# Shaping an antibody against a stress-response barrel protein

The target is a bacterial protein containing a stress-response A/B barrel domain. The site is a mostly helical surface, bordered by loops, where hydrophobic side chains lie among charged ones.

Target sequence: MTHNVFFWLKDNQNIKLFESEAIKLTLIDSVDRGTLGKTALTPEREVTDKSFTYHLSLSFSNIDAHNAYQDDSIHKDFVSKCKDMWERVIVYDTEDII

The starting binder is an antibody Fv: VH: QVQLVQSGAEVKKPGASVKVSCKAFGYTFTNYLMHWVRQAPGQGLEWVGWILLNKGRTRYAQKFQGRVTMTRDTSISTAYMELSRLRSDDTAVYYCARQSLLEDNGDRSWGQGTMVTVSS VL: DIQMTQSPSSVSASVGDRVTIACQASQYTPGPFNWYQQRPGKAPQLLIYAESNLASGVPSRFSGSGSGTDFTLTINSLQPEDFATYYCQQAGIPYTTFGGGTKLEIK

Antibody residues carry HC or LC for heavy or light chain and are numbered sequentially along each chain; unprefixed residues belong to the target. Every structure and binding verdict here is computed, not measured. Each design is made from the best one so far, the incumbent, and compared with it.

## The edges near Lys16 and Ile74

LC E51I replaces a CDR-L2 glutamate that rests against Lys16. The substitution is predicted to leave binding as it is, and is not kept. Isoleucine also lies against Lys16, suggesting that the glutamate's charge contributes little.

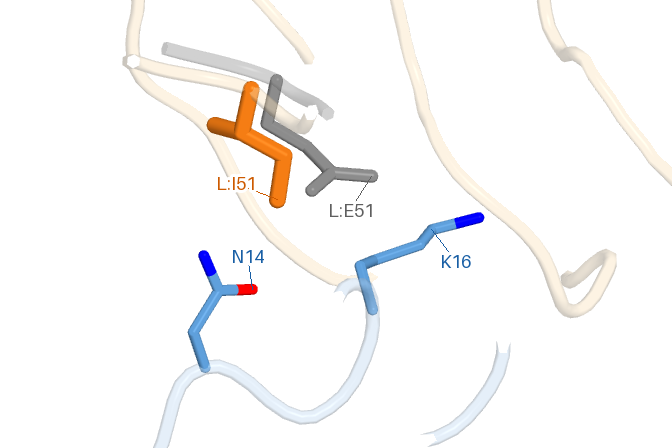
LC E51I near Asn14 and Lys16, with the old side chain gray, the new one orange and target residues blue. Dashes in these pictures mark polar contacts in a single prediction; a bond that most other predictions lack is treated as absent in the text.

HC N31S shortens a CDR-H1 residue that touches Ile74. Taken on its own, it appears binding-neutral in the prediction, so the incumbent stays. Serine makes no lasting contact, and a backbone hydrogen bond from HC Leu102 to Lys81 also disappears. Neither lost contact seems essential.

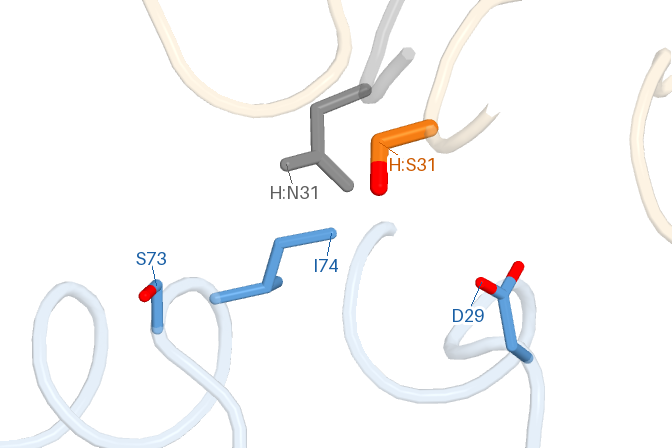
HC N31S beside Asp29, Ser73 and Ile74.

HC N31D puts an acid at that same Ile74 contact, while LC Q90L replaces a CDR-L3 glutamine that grazes Lys16. This variant is predicted to bind worse and is dropped. It has no reliable modelled position on the target, so contacts cannot tell us which substitution is responsible.

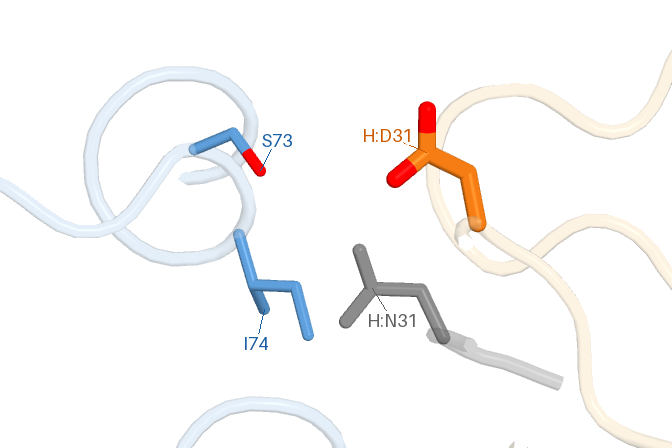
HC N31D beside Ser73 and Ile74.

## CDR-H3 and the CDR-L1 flank

HC L101Y enlarges the CDR-H3 leucine that sits against Lys24, Leu27 and Ile74. Alongside it, LC Y28K replaces a CDR-L1 tyrosine that touches Lys16 and hydrogen-bonds to Glu19. With this pair, predicted association seems to deteriorate. No trustworthy arrangement emerges, and disturbing either contact patch could account for the loss.

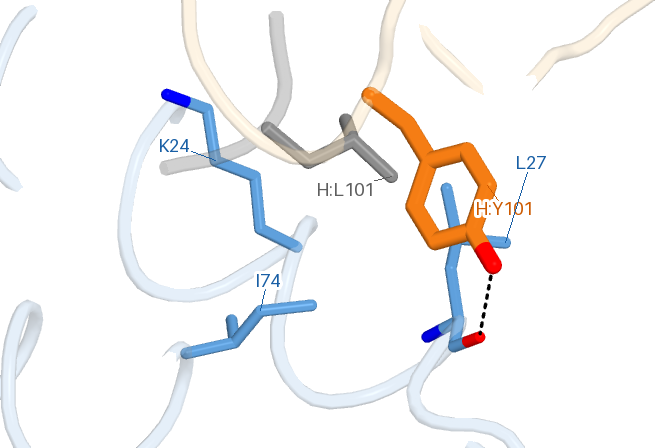
HC L101Y among Lys24, Leu27 and Ile74.

Another design combines HC L101Y with HC S100R, at a neighboring serine that only brushes Lys24. The variant is expected to bind more weakly than the incumbent. Its placement is uncertain. Arginine might be repelled by Lys24, or tyrosine might crowd the leucine's space, but the effects cannot be separated.

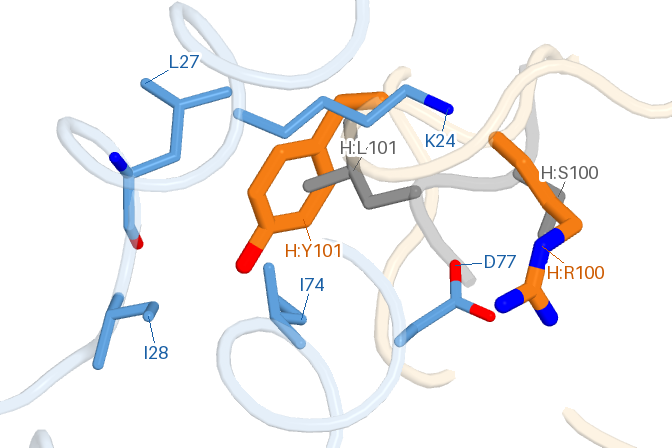
HC L101Y and HC S100R, laid onto the earlier design's pose, near Lys24, Leu27 and Ile74.

HC N105T changes a CDR-H3 residue with no persistent target contact, and LC Y28W enlarges the ring beside Lys16 and Glu19. Together they are predicted to weaken binding, and the complex is poorly defined. Tryptophan, like lysine earlier, lacks tyrosine's hydroxyl for bonding to Glu19. That may matter, though neither replacement is tested alone.

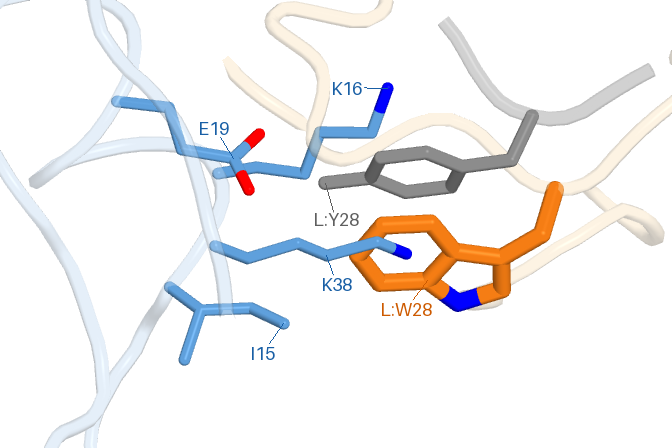
LC Y28W, laid onto the earlier design's pose, near Lys16 and Glu19.

HC L101I swaps the leucine against Lys24, Leu27 and Ile74 for its isomer. By itself, this appears to disfavor computed binding, with no dependable structure to inspect. Isoleucine is similarly hydrophobic but branches closer to the backbone, which suggests that shape matters here.

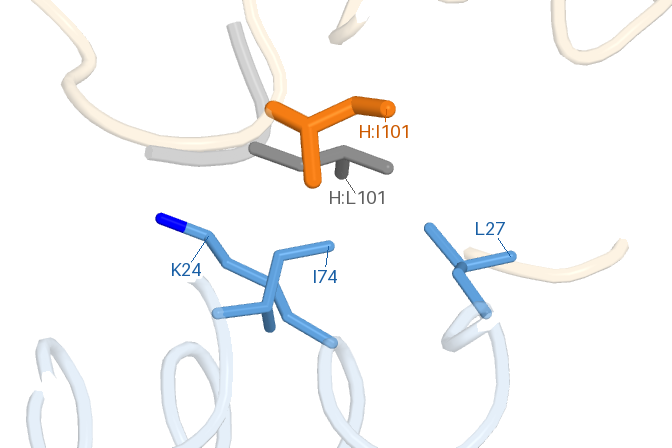
HC L101I among Lys24, Leu27 and Ile74.

HC L101H offers the same three target residues an imidazole ring. This variant is modelled to bind worse, again without a clear placement. A flat, polar ring is probably a poor match for the aliphatic Leu27 and Ile74. The starting design remains the incumbent.

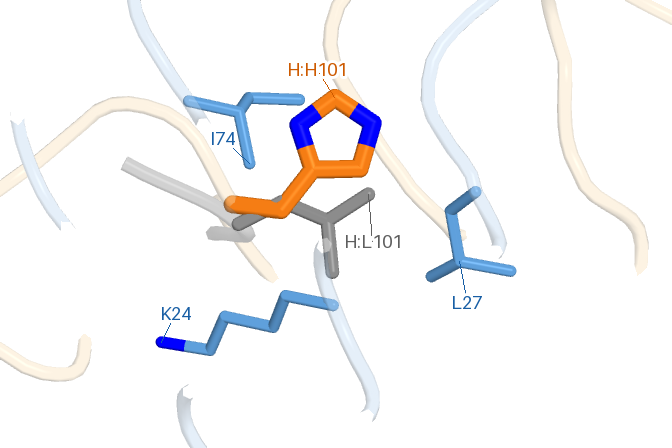
HC L101H among Lys24, Leu27 and Ile74.

## Polar contacts at Asp29 and Lys16

HC N54S shortens a CDR-H2 asparagine that just reaches Asp29, and LC E51D shortens the glutamate lying against Lys16. With both, predicted association seems to improve, and this design becomes the incumbent.

HC Ser54 hydrogen-bonds to Asp29, LC Asp51 forms a salt bridge with Lys16, and HC Asn31 gains a hydrogen bond to Ser73. The shorter side chains may position their polar groups better, although neither substitution can claim the gain alone.

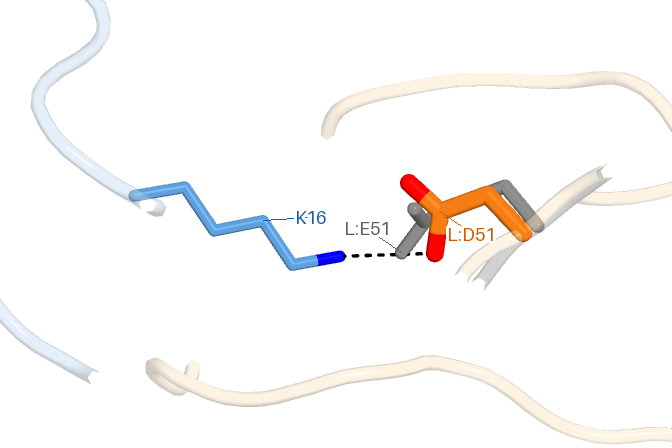
LC E51D beside Lys16, with the old binder laid onto the new pose.

LC G31E adds a side chain to a CDR-L1 glycine whose backbone hydrogen-bonds to Lys16. The variant is expected to show weaker binding than the incumbent and is discarded. Its geometry is unresolved. An acid near lysine looks attractive, but this loop may need glycine's small size or backbone freedom.

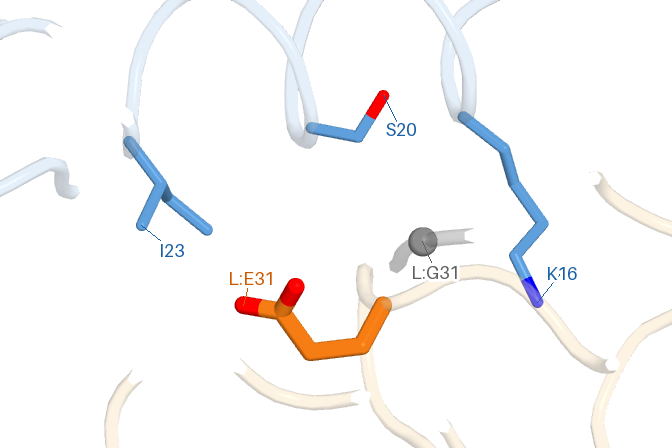
LC G31E near Lys16, Ser20 and Ile23.

## The leucines over Ile74

HC L102F puts a ring at the CDR-H3 position touching Ser73, Ile74 and Asp77. It is predicted to leave binding about the same and is not adopted. Phenylalanine keeps those contacts and adds a backbone hydrogen bond to Lys81, while HC Arg57 bonds to the Leu27 backbone and LC Ile93 reaches Lys24. However, HC Asn31 lets go of Ser73 and Ile74, and HC Ser54 of Asp29, so gains and losses may cancel.

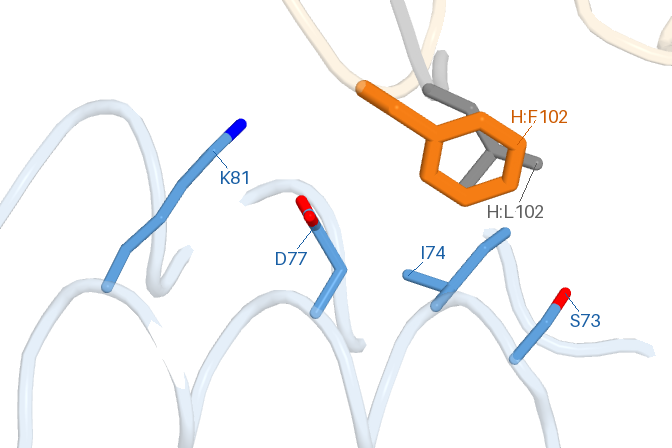
HC L102F beside Ser73, Ile74, Asp77 and Lys81.

HC L101A trims the adjacent leucine, which now touches Leu27 and Ile74 and makes a backbone hydrogen bond to Lys24. On its own, it appears to disfavor predicted binding severely, and leucine stays. No credible complex results. A methyl group presumably cannot fill the space that leucine fits.

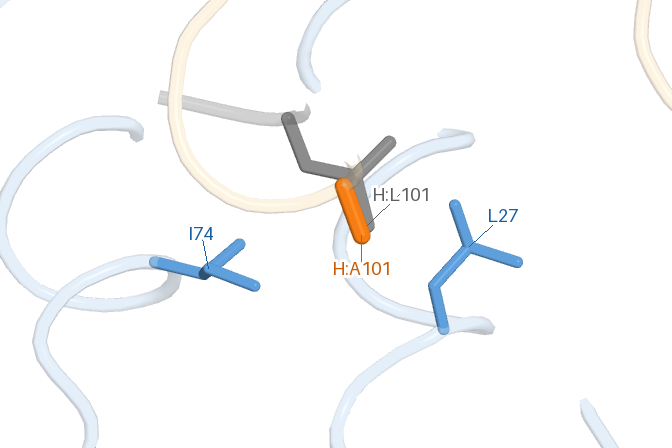
HC L101A beside Leu27 and Ile74.

## Along the helix from Lys16 to Leu27

LC P32F replaces a CDR-L1 proline that, in the incumbent, only skims Lys16. This variant is predicted to bind better and is carried forward. Phenylalanine lies across Lys16, Leu17 and Ser20, probably burying helix surface that the compact proline leaves exposed.

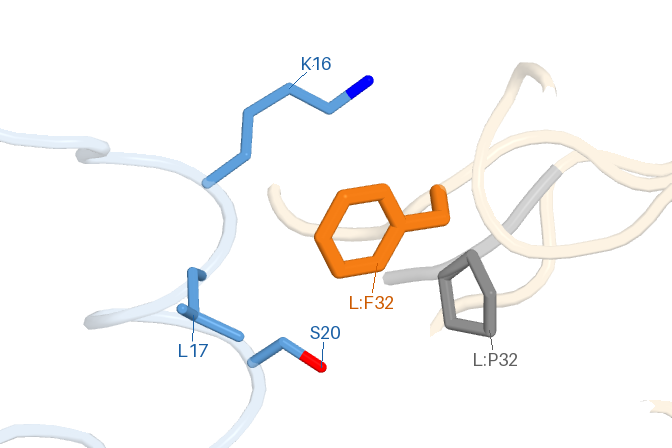
LC P32F beside Lys16, Leu17 and Ser20.

HC L101F changes the leucine at Lys24, Leu27 and Ile74, while LC P30S replaces a CDR-L1 proline resting on Glu19 and Ile23. With these two, modelled association seems to deteriorate, so neither is kept.

Phenylalanine retains the leucine's partners, but serine loses Ile23. HC Asn31 parts from Ser73 and Ile74, and HC Leu33 from Leu27. New contacts, including a salt bridge from HC Lys55 to Asp72, apparently do not compensate. Either substitution could be responsible.

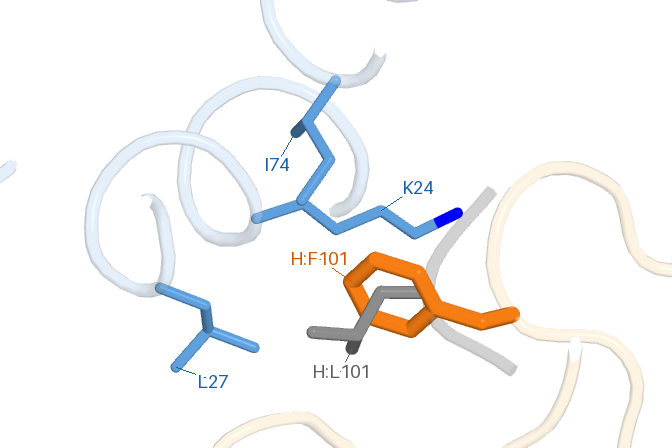
HC L101F among Lys24, Leu27 and Ile74.

LC P94L alters a CDR-L3 proline with no consistent target contact. The variant is expected to bind more strongly than the incumbent and takes its place. Leucine reaches Ile23, and neighboring LC Ile93 gains Ser20 and Lys24, although both it and HC Leu33 lose Leu27. Better hydrophobic coverage around Ile23 is a plausible explanation.

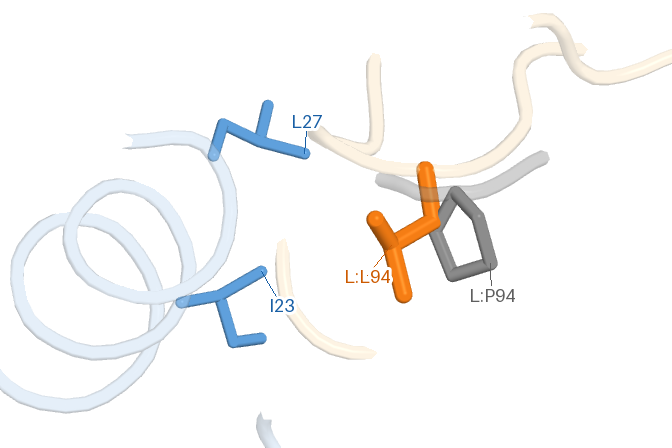
LC P94L near Ile23 and Leu27.

## Around Ser73 and the Asp29 loop

HC N31D changes the asparagine that bonds to Ser73 and touches Ile74, and HC L102V shortens the leucine resting on both. The pair is predicted to weaken binding and is set aside. Aspartate keeps the hydrogen bond but loses Ile74, while valine makes only glancing contacts. Thinner packing around Ile74 may explain the decline.

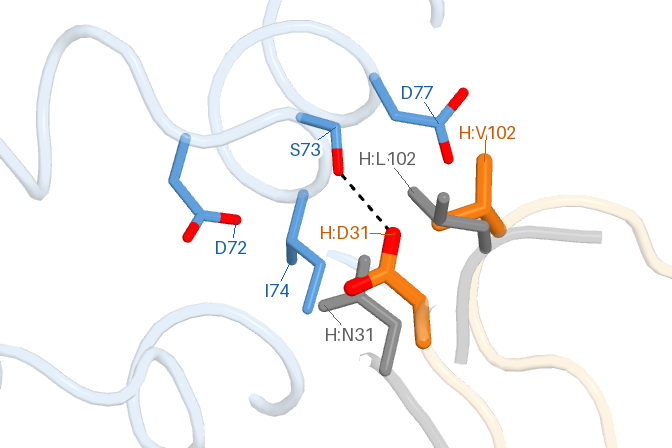
HC L102V and HC N31D near Asp72, Ser73, Ile74 and Asp77.

HC K55Y replaces a CDR-H2 lysine that leans on Asp29 and hydrogen-bonds to the backbone of Asp29 and Val31. LC P30R accompanies it, replacing the proline on Glu19 and Ile23. Taken together, they appear to disfavor computed binding heavily, and the incumbent stands.

The antibody sits differently, with HC Tyr55 touching Ile74 and bonding to Asp77, and LC Arg30 against Thr35, close to the like-charged Arg33. Losing both original footholds may drive the shift, but their separate costs are unknown.

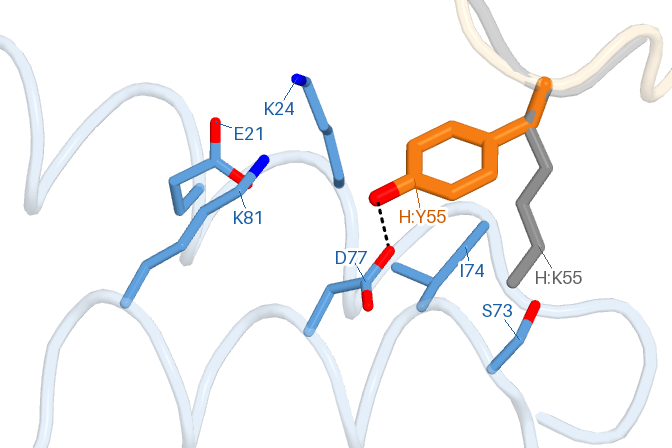
HC K55Y near Ile74 and Asp77, with the old binder laid onto the new pose.

## The interface as a whole

The best design carries HC N54S, LC P32F, LC E51D and LC P94L. It is predicted to bind far better than the starting antibody, with moderate confidence in the modelled interface.

Its sequence is: VH: QVQLVQSGAEVKKPGASVKVSCKAFGYTFTNYLMHWVRQAPGQGLEWVGWILLSKGRTRYAQKFQGRVTMTRDTSISTAYMELSRLRSDDTAVYYCARQSLLEDNGDRSWGQGTMVTVSS VL: DIQMTQSPSSVSASVGDRVTIACQASQYTPGFFNWYQQRPGKAPQLLIYADSNLASGVPSRFSGSGSGTDFTLTINSLQPEDFATYYCQQAGILYTTFGGGTKLEIK

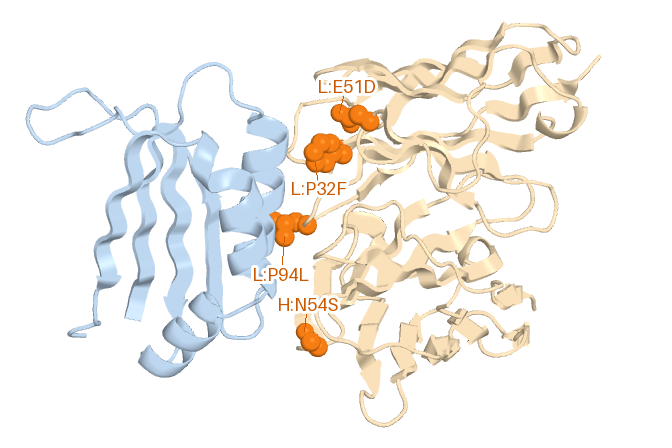
The whole final complex, with the target pale blue, the binder pale orange and side chains that differ from the start as orange spheres.

The predictions favor a closely fitted hydrophobic center. HC Leu101 spans Leu27 and Ile74, supported by HC Trp50 and HC Leu52 on Leu27. Beside it, HC position 102 accepts leucine or phenylalanine. Along the helix, the individually supported gains come from an aromatic ring at LC 32 and an aliphatic side chain at LC 94, which joins LC Pro30 and LC Ile93 around Ile23.

Around that center, they favor well-placed polar groups: LC Asp51 at Lys16 together with HC Ser54 at Asp29. The best design also retains HC Lys55 on the loop backbone, HC Asn31 at Ser73 and LC Tyr28 at Glu19.

The predictions argue most clearly against shrinking or reshaping HC Leu101 and against glutamate in place of LC Gly31. More tentatively, because the evidence comes from paired substitutions, they discourage aspartate at HC 31, valine at HC 102, and replacing HC Lys55, LC Tyr28 or LC Pro30.